# Substitutions in an antibody Fv against an Acidovorax surface-adhesin E family protein

The target is a surface-adhesin E family protein from Acidovorax.

Target sequence: MWLTITGDPQSATTDTVEVDATSAMAFESMRMVKLRVNRARPRTGFDGNPYQSYYSTAIVDCTEQKAWHRTLSLFEMPLWRGKMRIADSTEGEGREVSFAEMASNPRDRLIKAACAIALRGS

Starting antibody, VH and VL, each numbered sequentially from its first residue: VH: EVQLVESGGGLIQPGGSLRLSCAASGLYIFNHYMSWVRQAPGKGLEWVSVINNHGFTDYADSVKGRFTISRDNSKNTLYLQMNSLRAEDTAVYYCARLEVSKASWGQGTLVTVSS VL: DIQMTQSPSSLSASVGDRVTITCQASQDVYKRLNWYQQKPGKAPKLLIYDISKLQTGVPSRFSGSGSGTDFTFTISSLQPEDIATYYCQQSYIYPLTFGQGTRLEIK

A model of the two together, with the target as the first chain:
């Protein structure tokens, strides 16, 4: 189930970040969260090709207060439509989650919410 | 060790339906890109369908509208529902995890569509 | 969709020979080019990923090279156990696509 942190998931022209509330996992100082992002305008991906929406598995480091995309599935079209292309981090280093140029940027809220998740089976 | 074990293949008449299963161990399929890939007798490999770790699905044009990929996370099992089967769907069907630097394949299950 | 074209479709060589198989993509695959080996009755086995990176446990006689849309798979000294069909595959964008395969036989 997708929870909207910012934006409108039915609007192709609205910057939107949603998290899958049922997928969050916690281990020590780390959290793993699944998210999806729509951008109001096309952006250029790591491969030089356009994208406008994506799915991400993000790792949050609660000690460093940083997050990075462990995996990315990119779409040229908004709202997660069309062809999916893969952008895995095969070198163990992902791109930092910054939501660059989002007017209502939820990065810090996402990190704070992820780090509030309690460890299970303590 | 990752193991993928397909089942549900068999002989079916044209127009029929069949559901393939893939039981996984050594990985949690919810966290991976899982695919079906098929190989007609004496032919090459053809990707059929994917479900990504966020639930997005896609299909080869040759099977769109007839096949449905799904998963049951509590059973760690991938499925392929195949409807309106045609003779050209005859193939060995592989369950596969296909990621940038890692690939895992089952041994395949044979589907034969013949009158 | 990205079409992958392999050449040759079959070849026969002697033990110890250098074997070369080529693969051409219809558009840039951004280094996401893999090589698989498939023996009769078996599932495909990943040998090389991202053009030139060997999977763990793959003998060093196997190698890959290329850039853009043109790729080459090489066996430096053919061994009897290398009898198989070899496939290139792009892993950049869905649908994932394979070359038609190259069947390799020993003379």
């Amino acid at each position: 189930m997708w929870l909207t942190i910012t934006g409108d998931p039915q609007s192709a022209t609205t910057d939107t970040v949603e998290v899958d509330a049922t997928s969050a996992m916690a281990f020590e100082s780390m959290r793993m969260v699944k998210l999806r992002v729509n951008r109001a305008r096309p952006r250029t991906g790591f491969d030089g090709n356009p994208y406008q929406s994506y799915y991400s598995t993000a790792i949050v480091d609660c000690t460093e207060q940083k997050a990075w995309h462990r995996t990315l599935s990119l779409f040229e079209m908004p709202l997660w439509r069309g062809k999916m292309r893969i952008a895995d981090s095969t070198e163990g280093e992902g791109r930092e989650v910054s939501f660059a140029e989002m007017a209502s940027n939820p990065r810090d809220r996402l990190i704070k919410a992820a780090c509030a998740i309690a460890l299970r089976g303590s | 060790e990752v193991q993928l074990v397909e089942s549900g293949g068999g002989l079916i008449q044209p127009g029929g339906s069949l559901r393939l299963s893939c039981a996984a161990s050594g990985l949690y399929i919810f966290n991976h890109y899982m695919s079906w890939v098929r190989q007609a007798p004496g032919k090459g490999l053809e990707w059929v369908s994917v479900i990504n770790n966020h639930g997005f699905t896609d299909y080869a044009d040759s099977v769109k509208g007839r096949f449905t990929i799904s998963r049951d996370n509590s059973k760690n099992t991938l499925y392929l529902q195949m409807n309106s089967l045609r003779a050209e769907d005859t193939a060995v069907y592989y369950c596969a995890r296909l990621e940038v630097s890692k690939a895992s394949w089952g041994q395949g299950t044979l589907v034969t569509v013949s009158s | 969709d990205i079409q992958m074209t392999q050449s040759p479709s079959s070849l026969s060589a002697s033990v110890g020979d250098r074997v070369t198989i080529t693969c051409q993509a219809s558009q840039d695959v951004y280094k996401r080019l893999n090589w698989y080996q498939q023996k009769p009755g078996k599932a495909p086995k990943l040998l090389i990923y991202d053009i030139s990176k060997l999977q763990t446990g793959v003998p060093s006689r196997f190698s890959g090279s290329g850039s853009g849309t043109d790729f080459t798979f090489t066996i430096s000294s053919l061994q009897p156990e290398d009898i198989a069909t070899y496939y290139c595959q792009q892993s950049y964008i869905y649908p994932l696509t394979f070359g038609q395969g190259t069947r390799l036989e020993i003379k």

No binding measurement informs anything below: the structures and the outcomes are all computed.

## 1. VH His54Ile

This variant replaced His54, in CDR-H2 of VH, with isoleucine, and the model rated it much less likely to bind than the starting design, which remained the incumbent. His54 had packed against the target's Trp2, Lys34, Tyr55 and Ser56, and its side chain had hydrogen-bonded to the backbone of Ser56. Ile54 still packed against Trp2, Lys34 and Tyr55, but the hydrogen bond was gone. The likely reason is that an aliphatic side chain cannot form one. VH Phe30 also stopped packing on Lys34.

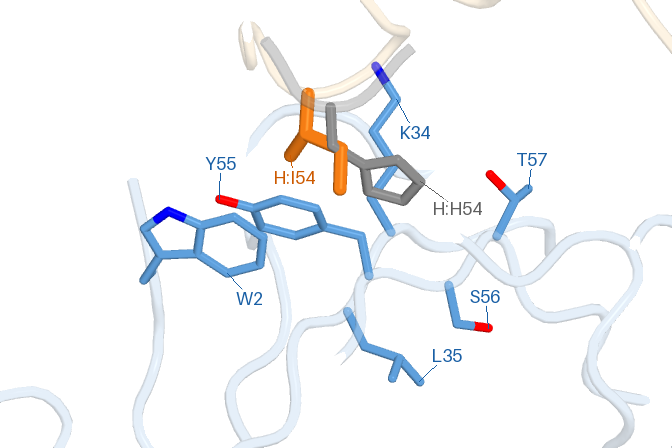
Close-up of VH His54Ile, with the old side chain in gray, the new one in orange and target residues Trp2, Lys34, Leu35, Tyr55, Ser56 and Thr57 in blue. Throughout, dashed lines are the polar contacts of just the one model drawn; some don't hold up in repeat predictions, and the text doesn't count them.

## 2. VH His32Asn, Asp58Asn and Lys102Ile

Three VH substitutions were made together here: His32Asn in CDR-H1, Asp58Asn in CDR-H2 and Lys102Ile in CDR-H3. The variant was predicted to bind far more weakly, so the incumbent stayed. None of the three original residues had a steady contact with the target, and the model found no reliable placement for the new antibody. The contacts therefore do not explain the result, nor do they show which substitution mattered.

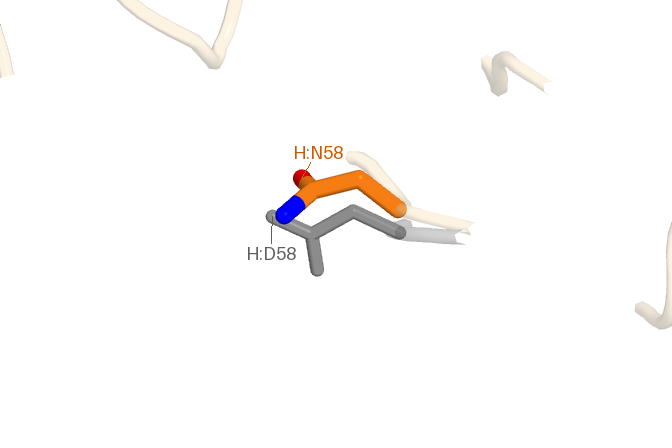
Close-up of VH Asp58Asn, with no target residue close enough to be drawn.

## 3. VH Phe30Ser

With Phe30 of CDR-H1 changed to serine, predicted binding was about the same, and the incumbent was kept. Phe30 had packed on the target's Ser23 and Lys34, while its backbone hydrogen-bonded to Lys34. Ser30 gave up the packing and kept the backbone bond. The aromatic ring probably contributed little at this spot.

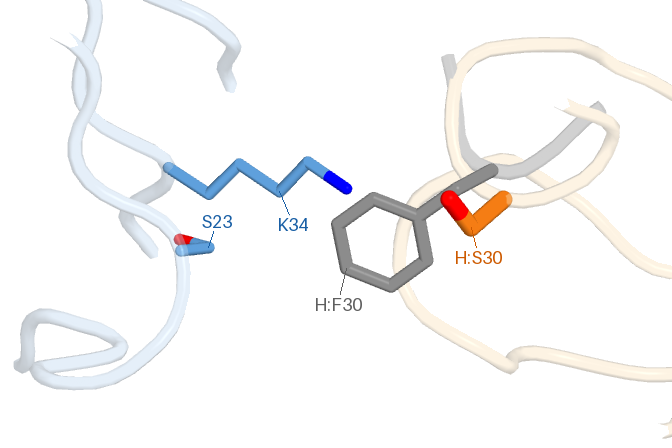
Close-up of VH Phe30Ser, with target residues Ser23 and Lys34.

## 4. VH Tyr33Met and Val100Tyr, VL Arg32Asn

This variant combined Tyr33Met in CDR-H1, Val100Tyr in CDR-H3 and Arg32Asn in CDR-L1. By the model it was neither more nor less likely to bind, and it was not carried forward. Met33 kept the packing on the target's Met84 and Ile86 but lost tyrosine's hydrogen bond to Ser73. Val100 had packed on Asp88 and Thr90, whereas Tyr100 only grazed Ser89. VL Arg32 had a marginal contact with Asp88, and Asn32 had none that lasted. Elsewhere, VL Tyr92 lost its hydrogen bond to Asp47, and VH Arg71 came close to the like-charged Lys34. Any gains and losses among the three cannot be separated.

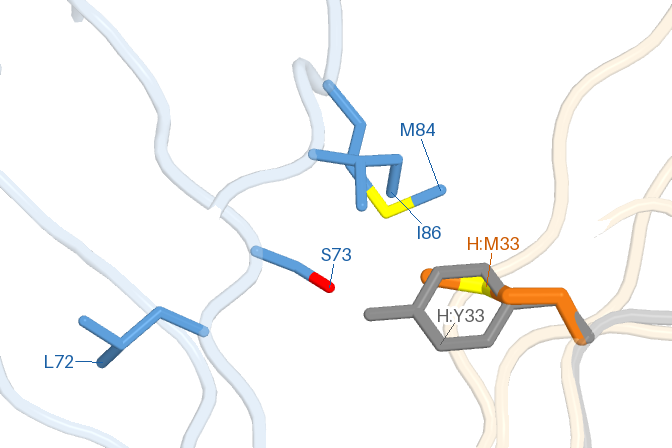
Close-up of VH Tyr33Met, with target residues Leu72, Ser73, Met84 and Ile86.

## 5. VH Asn53Asp

Asn53, in CDR-H2, became aspartate, and the variant was predicted to bind more strongly, so it became the new incumbent. Asn53 had made a backbone hydrogen bond to the target's Lys34 and another hydrogen bond to Thr57. Asp53 kept both and added one to Thr71. Nearby, the VH Asn31 backbone now bonded to Arg70, Tyr33 packed on Thr71 and Asn52 hydrogen-bonded to Ser73. A negative charge plausibly suits this region, where Lys34 and Arg70 are both positive.

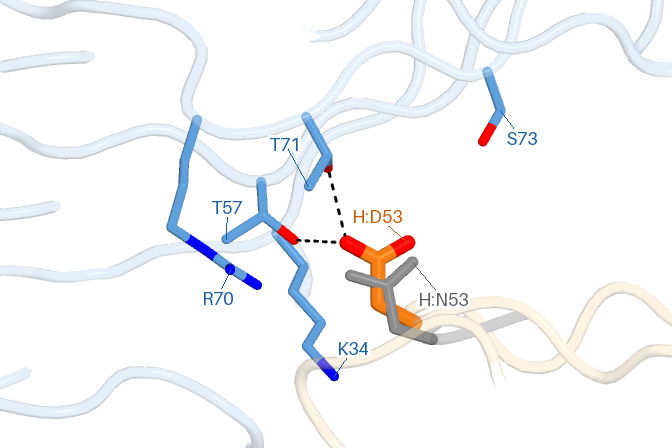
Close-up of VH Asn53Asp, with target residues Lys34, Thr57, Arg70, Thr71 and Ser73.

## 6. VH Asn52Phe, VL Asp50Gln and Tyr94Phe

Here Asn52Phe in CDR-H2 was joined by Asp50Gln in CDR-L2 and Tyr94Phe in CDR-L3. The model put this variant far below the incumbent, which stayed in place. Phe52 still packed on the target's Met84 but lost the hydrogen bond to Ser73, and neighboring VH Tyr33 lost its contacts with Thr71, Ser73 and Met84. Gln50 merely grazed Thr90. Phe94 kept its backbone bonding with Met84 and its packing on Ile86, but no longer packed on Met84. New VL contacts, including a salt bridge from Lys53 to Glu91, did not rescue the prediction. The bulk of Phe52 may have disturbed Tyr33, though the grouping leaves this unproven.

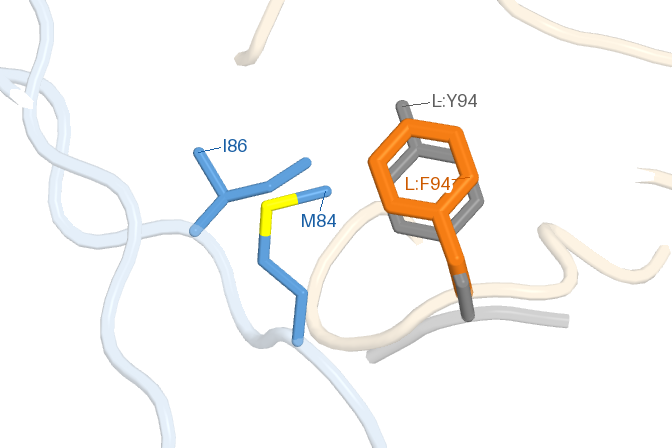
Close-up of VL Tyr94Phe, with target residues Met84 and Ile86.

## 7. VH Asp53Lys, VL Ser91Arg and Ile93Thr

This variant carried Asp53Lys in CDR-H2 with Ser91Arg and Ile93Thr in CDR-L3. It was much less likely to bind, by the model, and the incumbent held. Asp53 had bonded to the target's Lys34, Thr57 and Thr71, and VL Ile93 had packed on Lys83 and Arg85; VL Ser91 had no steady contact. No dependable placement emerged for the new antibody. Lysine at 53 would bring positive charge toward Lys34 and Arg70, a plausible source of repulsion, but the two VL substitutions may share the blame.

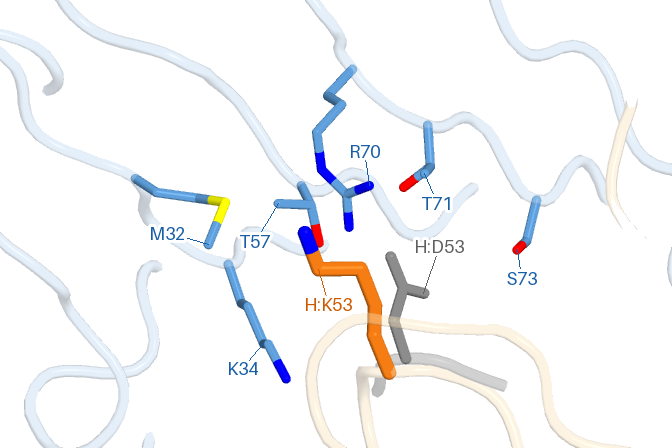
Close-up of VH Asp53Lys, laid onto the earlier design's pose, with target residues Met32, Lys34, Thr57, Arg70, Thr71 and Ser73.

## 8. VH Asn31His, Asn52Trp and Phe56Ile

Asn31His in CDR-H1 was combined with Asn52Trp and Phe56Ile in CDR-H2. Binding was predicted to be far weaker, and the incumbent was retained. His31 exchanged a backbone hydrogen bond to the target's Arg70 for packing on Met25 and Met32. Trp52 kept the bond to Ser73 but packed on Thr71 instead of Met84. Ile56 still packed on Tyr55 and Phe75, without phenylalanine's contact with Met84. Asp53 also lost its bonds to Lys34 and Thr57, so the larger residues may have shifted the loop. The result cannot be assigned to one substitution.

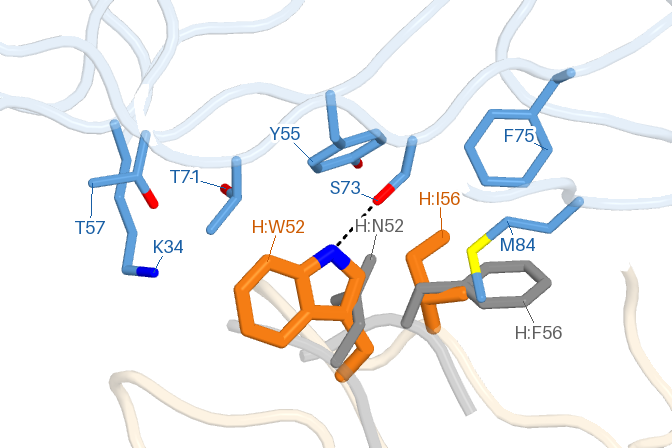
Close-up of VH Phe56Ile and Asn52Trp, with target residues Lys34, Tyr55, Thr57, Thr71, Ser73, Phe75 and Met84.

## 9. VH Asn31Ile, His54Trp and Phe56Glu

The next variant placed isoleucine at 31 in CDR-H1, and tryptophan at 54 and glutamate at 56 in CDR-H2. It too was much less likely to bind, by the model, leaving the incumbent unchanged. No trustworthy arrangement on the target was found, so there are no new contacts to compare. Phe56 had packed on Tyr55, Phe75 and Met84, and a charged glutamate probably suits that largely nonpolar surface poorly. The other two substitutions could also have contributed.

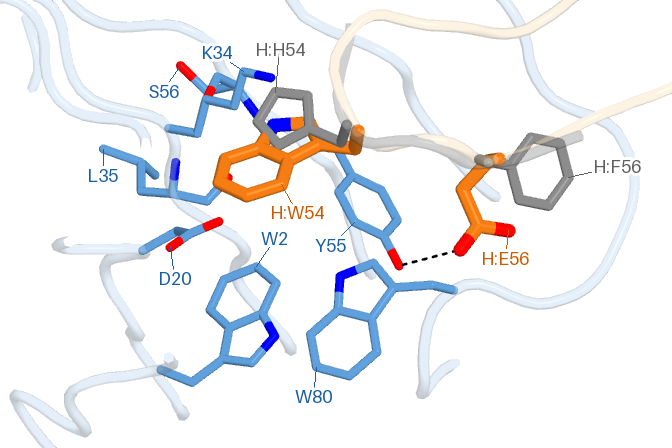
Close-up of VH His54Trp and Phe56Glu, with target residues Trp2, Asp20, Lys34, Leu35, Tyr55, Ser56 and Trp80.

## 10. VH Asn52Met

Only Asn52, in CDR-H2, was changed, to methionine. The substitution was predicted to weaken binding greatly and was dropped. Met52 kept the packing on the target's Met84 and added Tyr55, but lost the hydrogen bond to Ser73. Around it, VH Tyr33 stopped packing on Met84 and His54 lost its bond to the backbone of Leu35. The missing Ser73 bond is a weak explanation by itself, since the starting design lacked it too. More likely, the larger, nonpolar side chain disturbed its neighbors.

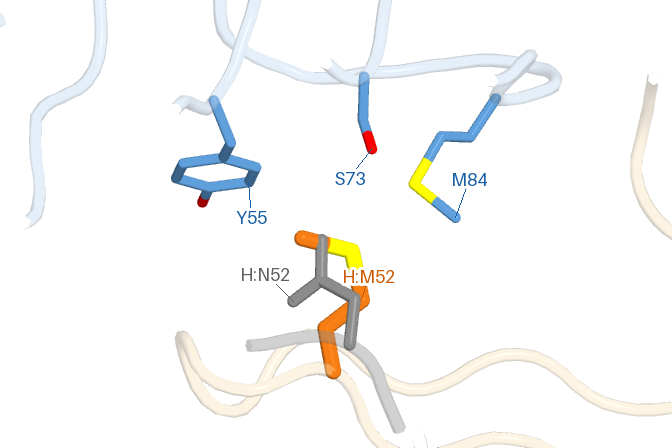
Close-up of VH Asn52Met, with target residues Tyr55, Ser73 and Met84.

## 11. VH Ile29Val

Ile29, in CDR-H1, was shortened to valine, with essentially no change in predicted binding; the incumbent stayed. Neither residue had a steady contact with the target. A small change between two aliphatic side chains away from the interface would be expected to matter little.

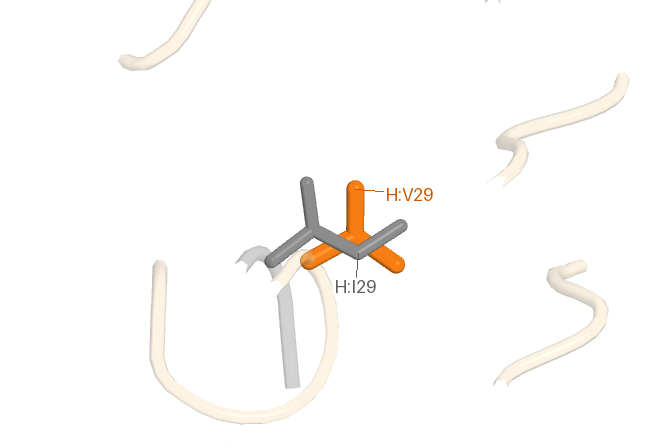
Close-up of VH Ile29Val, with no target residue close enough to be drawn.

## 12. VH Phe30Lys

Lysine replaced Phe30 in CDR-H1, and the model saw no real difference, so the incumbent was kept. The packing on the target's Ser23 and Lys34 disappeared, while the backbone bond to Lys34 remained. VH Asn52 lost its bond to Ser73, and VL Tyr30 moved its packing from Asn49 to Asp47. As with serine, the surviving backbone bond may explain why position 30 tolerated the change.

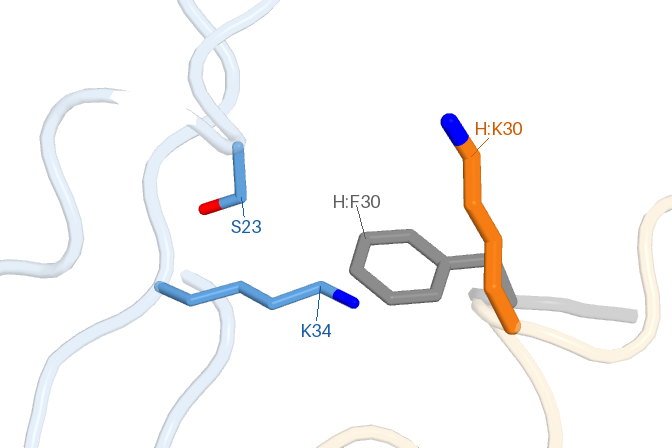
Close-up of VH Phe30Lys, with target residues Ser23 and Lys34.

## 13. VH Tyr28Ile and His54Phe, VL Tyr94Phe

This variant joined Tyr28Ile in CDR-H1, His54Phe in CDR-H2 and Tyr94Phe in CDR-L3. Predicted binding fell sharply, and the incumbent remained. Phe54 still packed on the target's Trp2, Lys34, Tyr55 and Ser56, but lost Thr57 and histidine's hydrogen bonds to the backbones of Leu35 and Ser56. Ile28 just grazed Met25, and Phe94 kept all of tyrosine's listed contacts. The nonpolar ring's inability to replace histidine's hydrogen bonds is the likeliest cause, though not an isolated one.

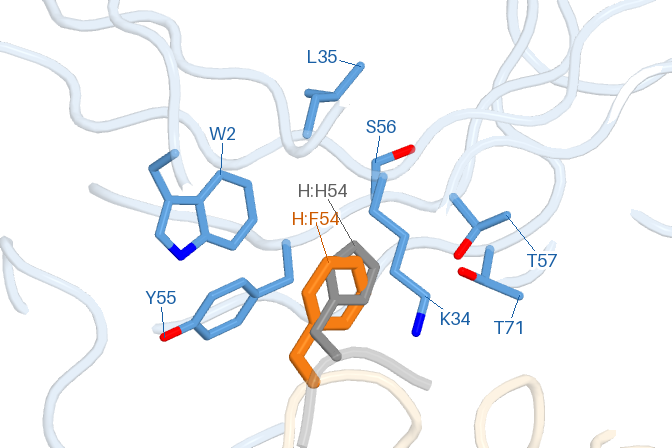
Close-up of VH His54Phe, with target residues Trp2, Lys34, Leu35, Tyr55, Ser56, Thr57 and Thr71.

## 14. VH His54Trp

Tryptophan now replaced His54 on its own, and the variant was much less likely to bind, by the model; the incumbent stood. Trp54 packed on the target's Trp2, Arg36 and Tyr55 and kept a hydrogen bond to the backbone of Leu35. It lost the one to Ser56, along with packing on Lys34, Ser56 and Thr57. The larger side chain probably did not fit the site histidine had filled.

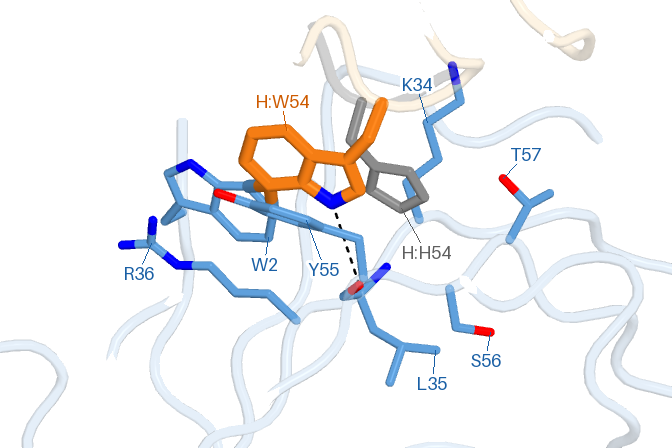
Close-up of VH His54Trp, with target residues Trp2, Lys34, Leu35, Arg36, Tyr55, Ser56 and Thr57.

## 15. VH Phe30Thr and Val100His, VL Tyr30Asn

Phe30Thr in CDR-H1, Val100His in CDR-H3 and Tyr30Asn in CDR-L1 were introduced together. The variant was predicted to strengthen binding and became the incumbent. Thr30 kept the backbone bond to the target's Lys34 and added a side-chain hydrogen bond to it. His100 replaced valine's packing on Asp88 with a hydrogen bond to the backbone of Ser89. VL Asn30 gave up tyrosine's contacts with Asn49 and only brushed Asp47 and Ile86. Meanwhile VL Arg32 packed on Ile86 and VL Asp50 on Thr90, while VH Asn52 lost its bond to Ser73. The new polar contacts may have helped, but no single substitution can take the credit.

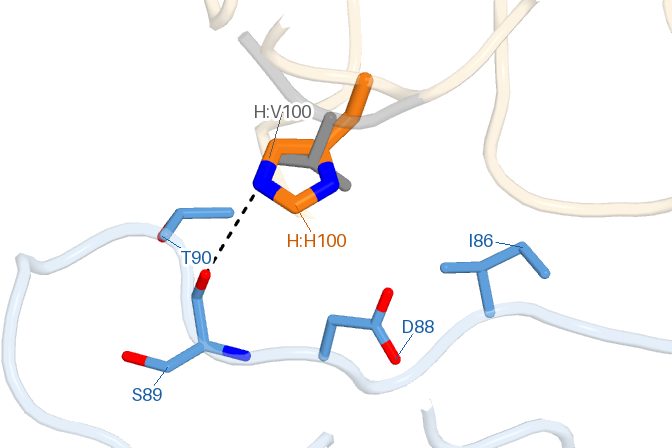
Close-up of VH Val100His, with target residues Ile86, Asp88, Ser89 and Thr90.

## 16. VH Tyr28Leu

Tyr28, in CDR-H1, was changed to leucine, leaving predicted binding about the same, and the incumbent was kept. Tyr28 had no steady contact with the target, and Leu28 only skimmed Met25. With so little contact either way, a small effect is unsurprising.

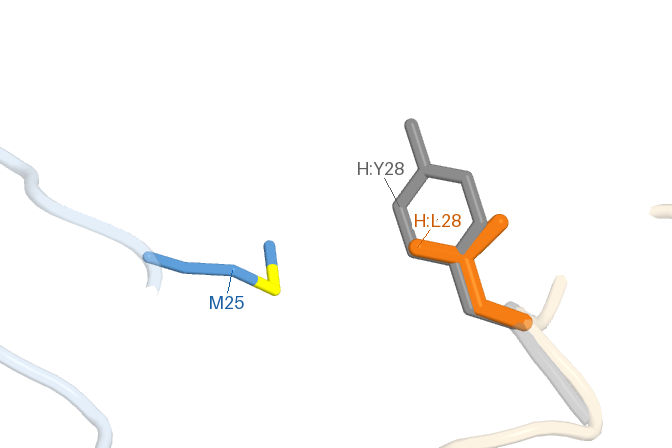
Close-up of VH Tyr28Leu, with target residue Met25.

## The overall best design

The best design was variant 15, carrying VH Asn53Asp, Phe30Thr and Val100His with VL Tyr30Asn. By the model, it was far more likely to bind than the starting antibody.

Final sequence, VH and VL: VH: EVQLVESGGGLIQPGGSLRLSCAASGLYITNHYMSWVRQAPGKGLEWVSVINDHGFTDYADSVKGRFTISRDNSKNTLYLQMNSLRAEDTAVYYCARLEHSKASWGQGTLVTVSS VL: DIQMTQSPSSLSASVGDRVTITCQASQDVNKRLNWYQQKPGKAPKLLIYDISKLQTGVPSRFSGSGSGTDFTFTISSLQPEDIATYYCQQSYIYPLTFGQGTRLEIK

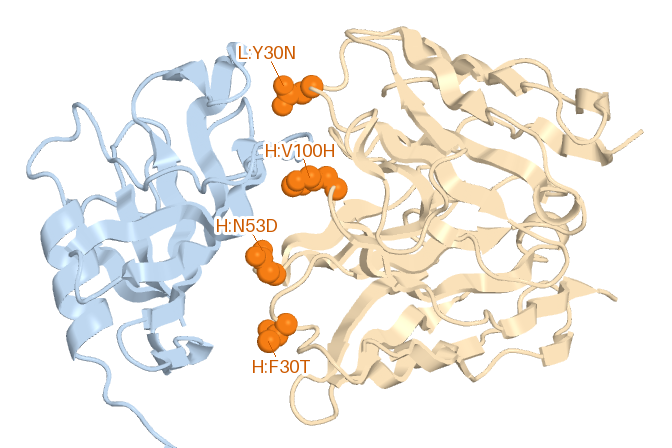
The whole final complex, with the target in pale blue, the binder in pale orange and the side chains that differ from the start as orange spheres.

## What this target wants from a binder

The predictions favor a CDR-H2 that meets the target with specific polar side chains. VH position 54 is the clearest case: histidine both packs and hydrogen-bonds there, while isoleucine and tryptophan were each much worse alone, and phenylalanine failed within a group. At 53, aspartate suits the neighborhood of target Lys34 and Arg70; lysine is best avoided, although it was tried only in company. At 52, the small, polar asparagine is favored over methionine, and probably over phenylalanine and tryptophan.

VH Phe56 covers target Tyr55, Phe75 and Met84, so an aromatic residue looks sensible, but isoleucine and glutamate were tested only in groups. VH position 30 is tolerant as long as its backbone bond to Lys34 survives. Threonine there and histidine at 100 are promising, with their separate effects unknown. VH positions 28 and 29 appear to offer little to gain.

On VL, the final model relies on Tyr92 and Tyr94, which bond through their backbones to target Ile86 and Met84, and on Ile93, which packs on Lys83 and Arg85. Charge pairing also appears, from Asp1 to Lys83 and from Lys31 to Glu91. These contacts are reasonable to preserve, but no VL substitution was tested alone. Finally, lack of contact does not make a residue safe to change: replacing VH His32, Asp58 and Lys102 together was predicted to be very damaging, for reasons the contacts do not reveal.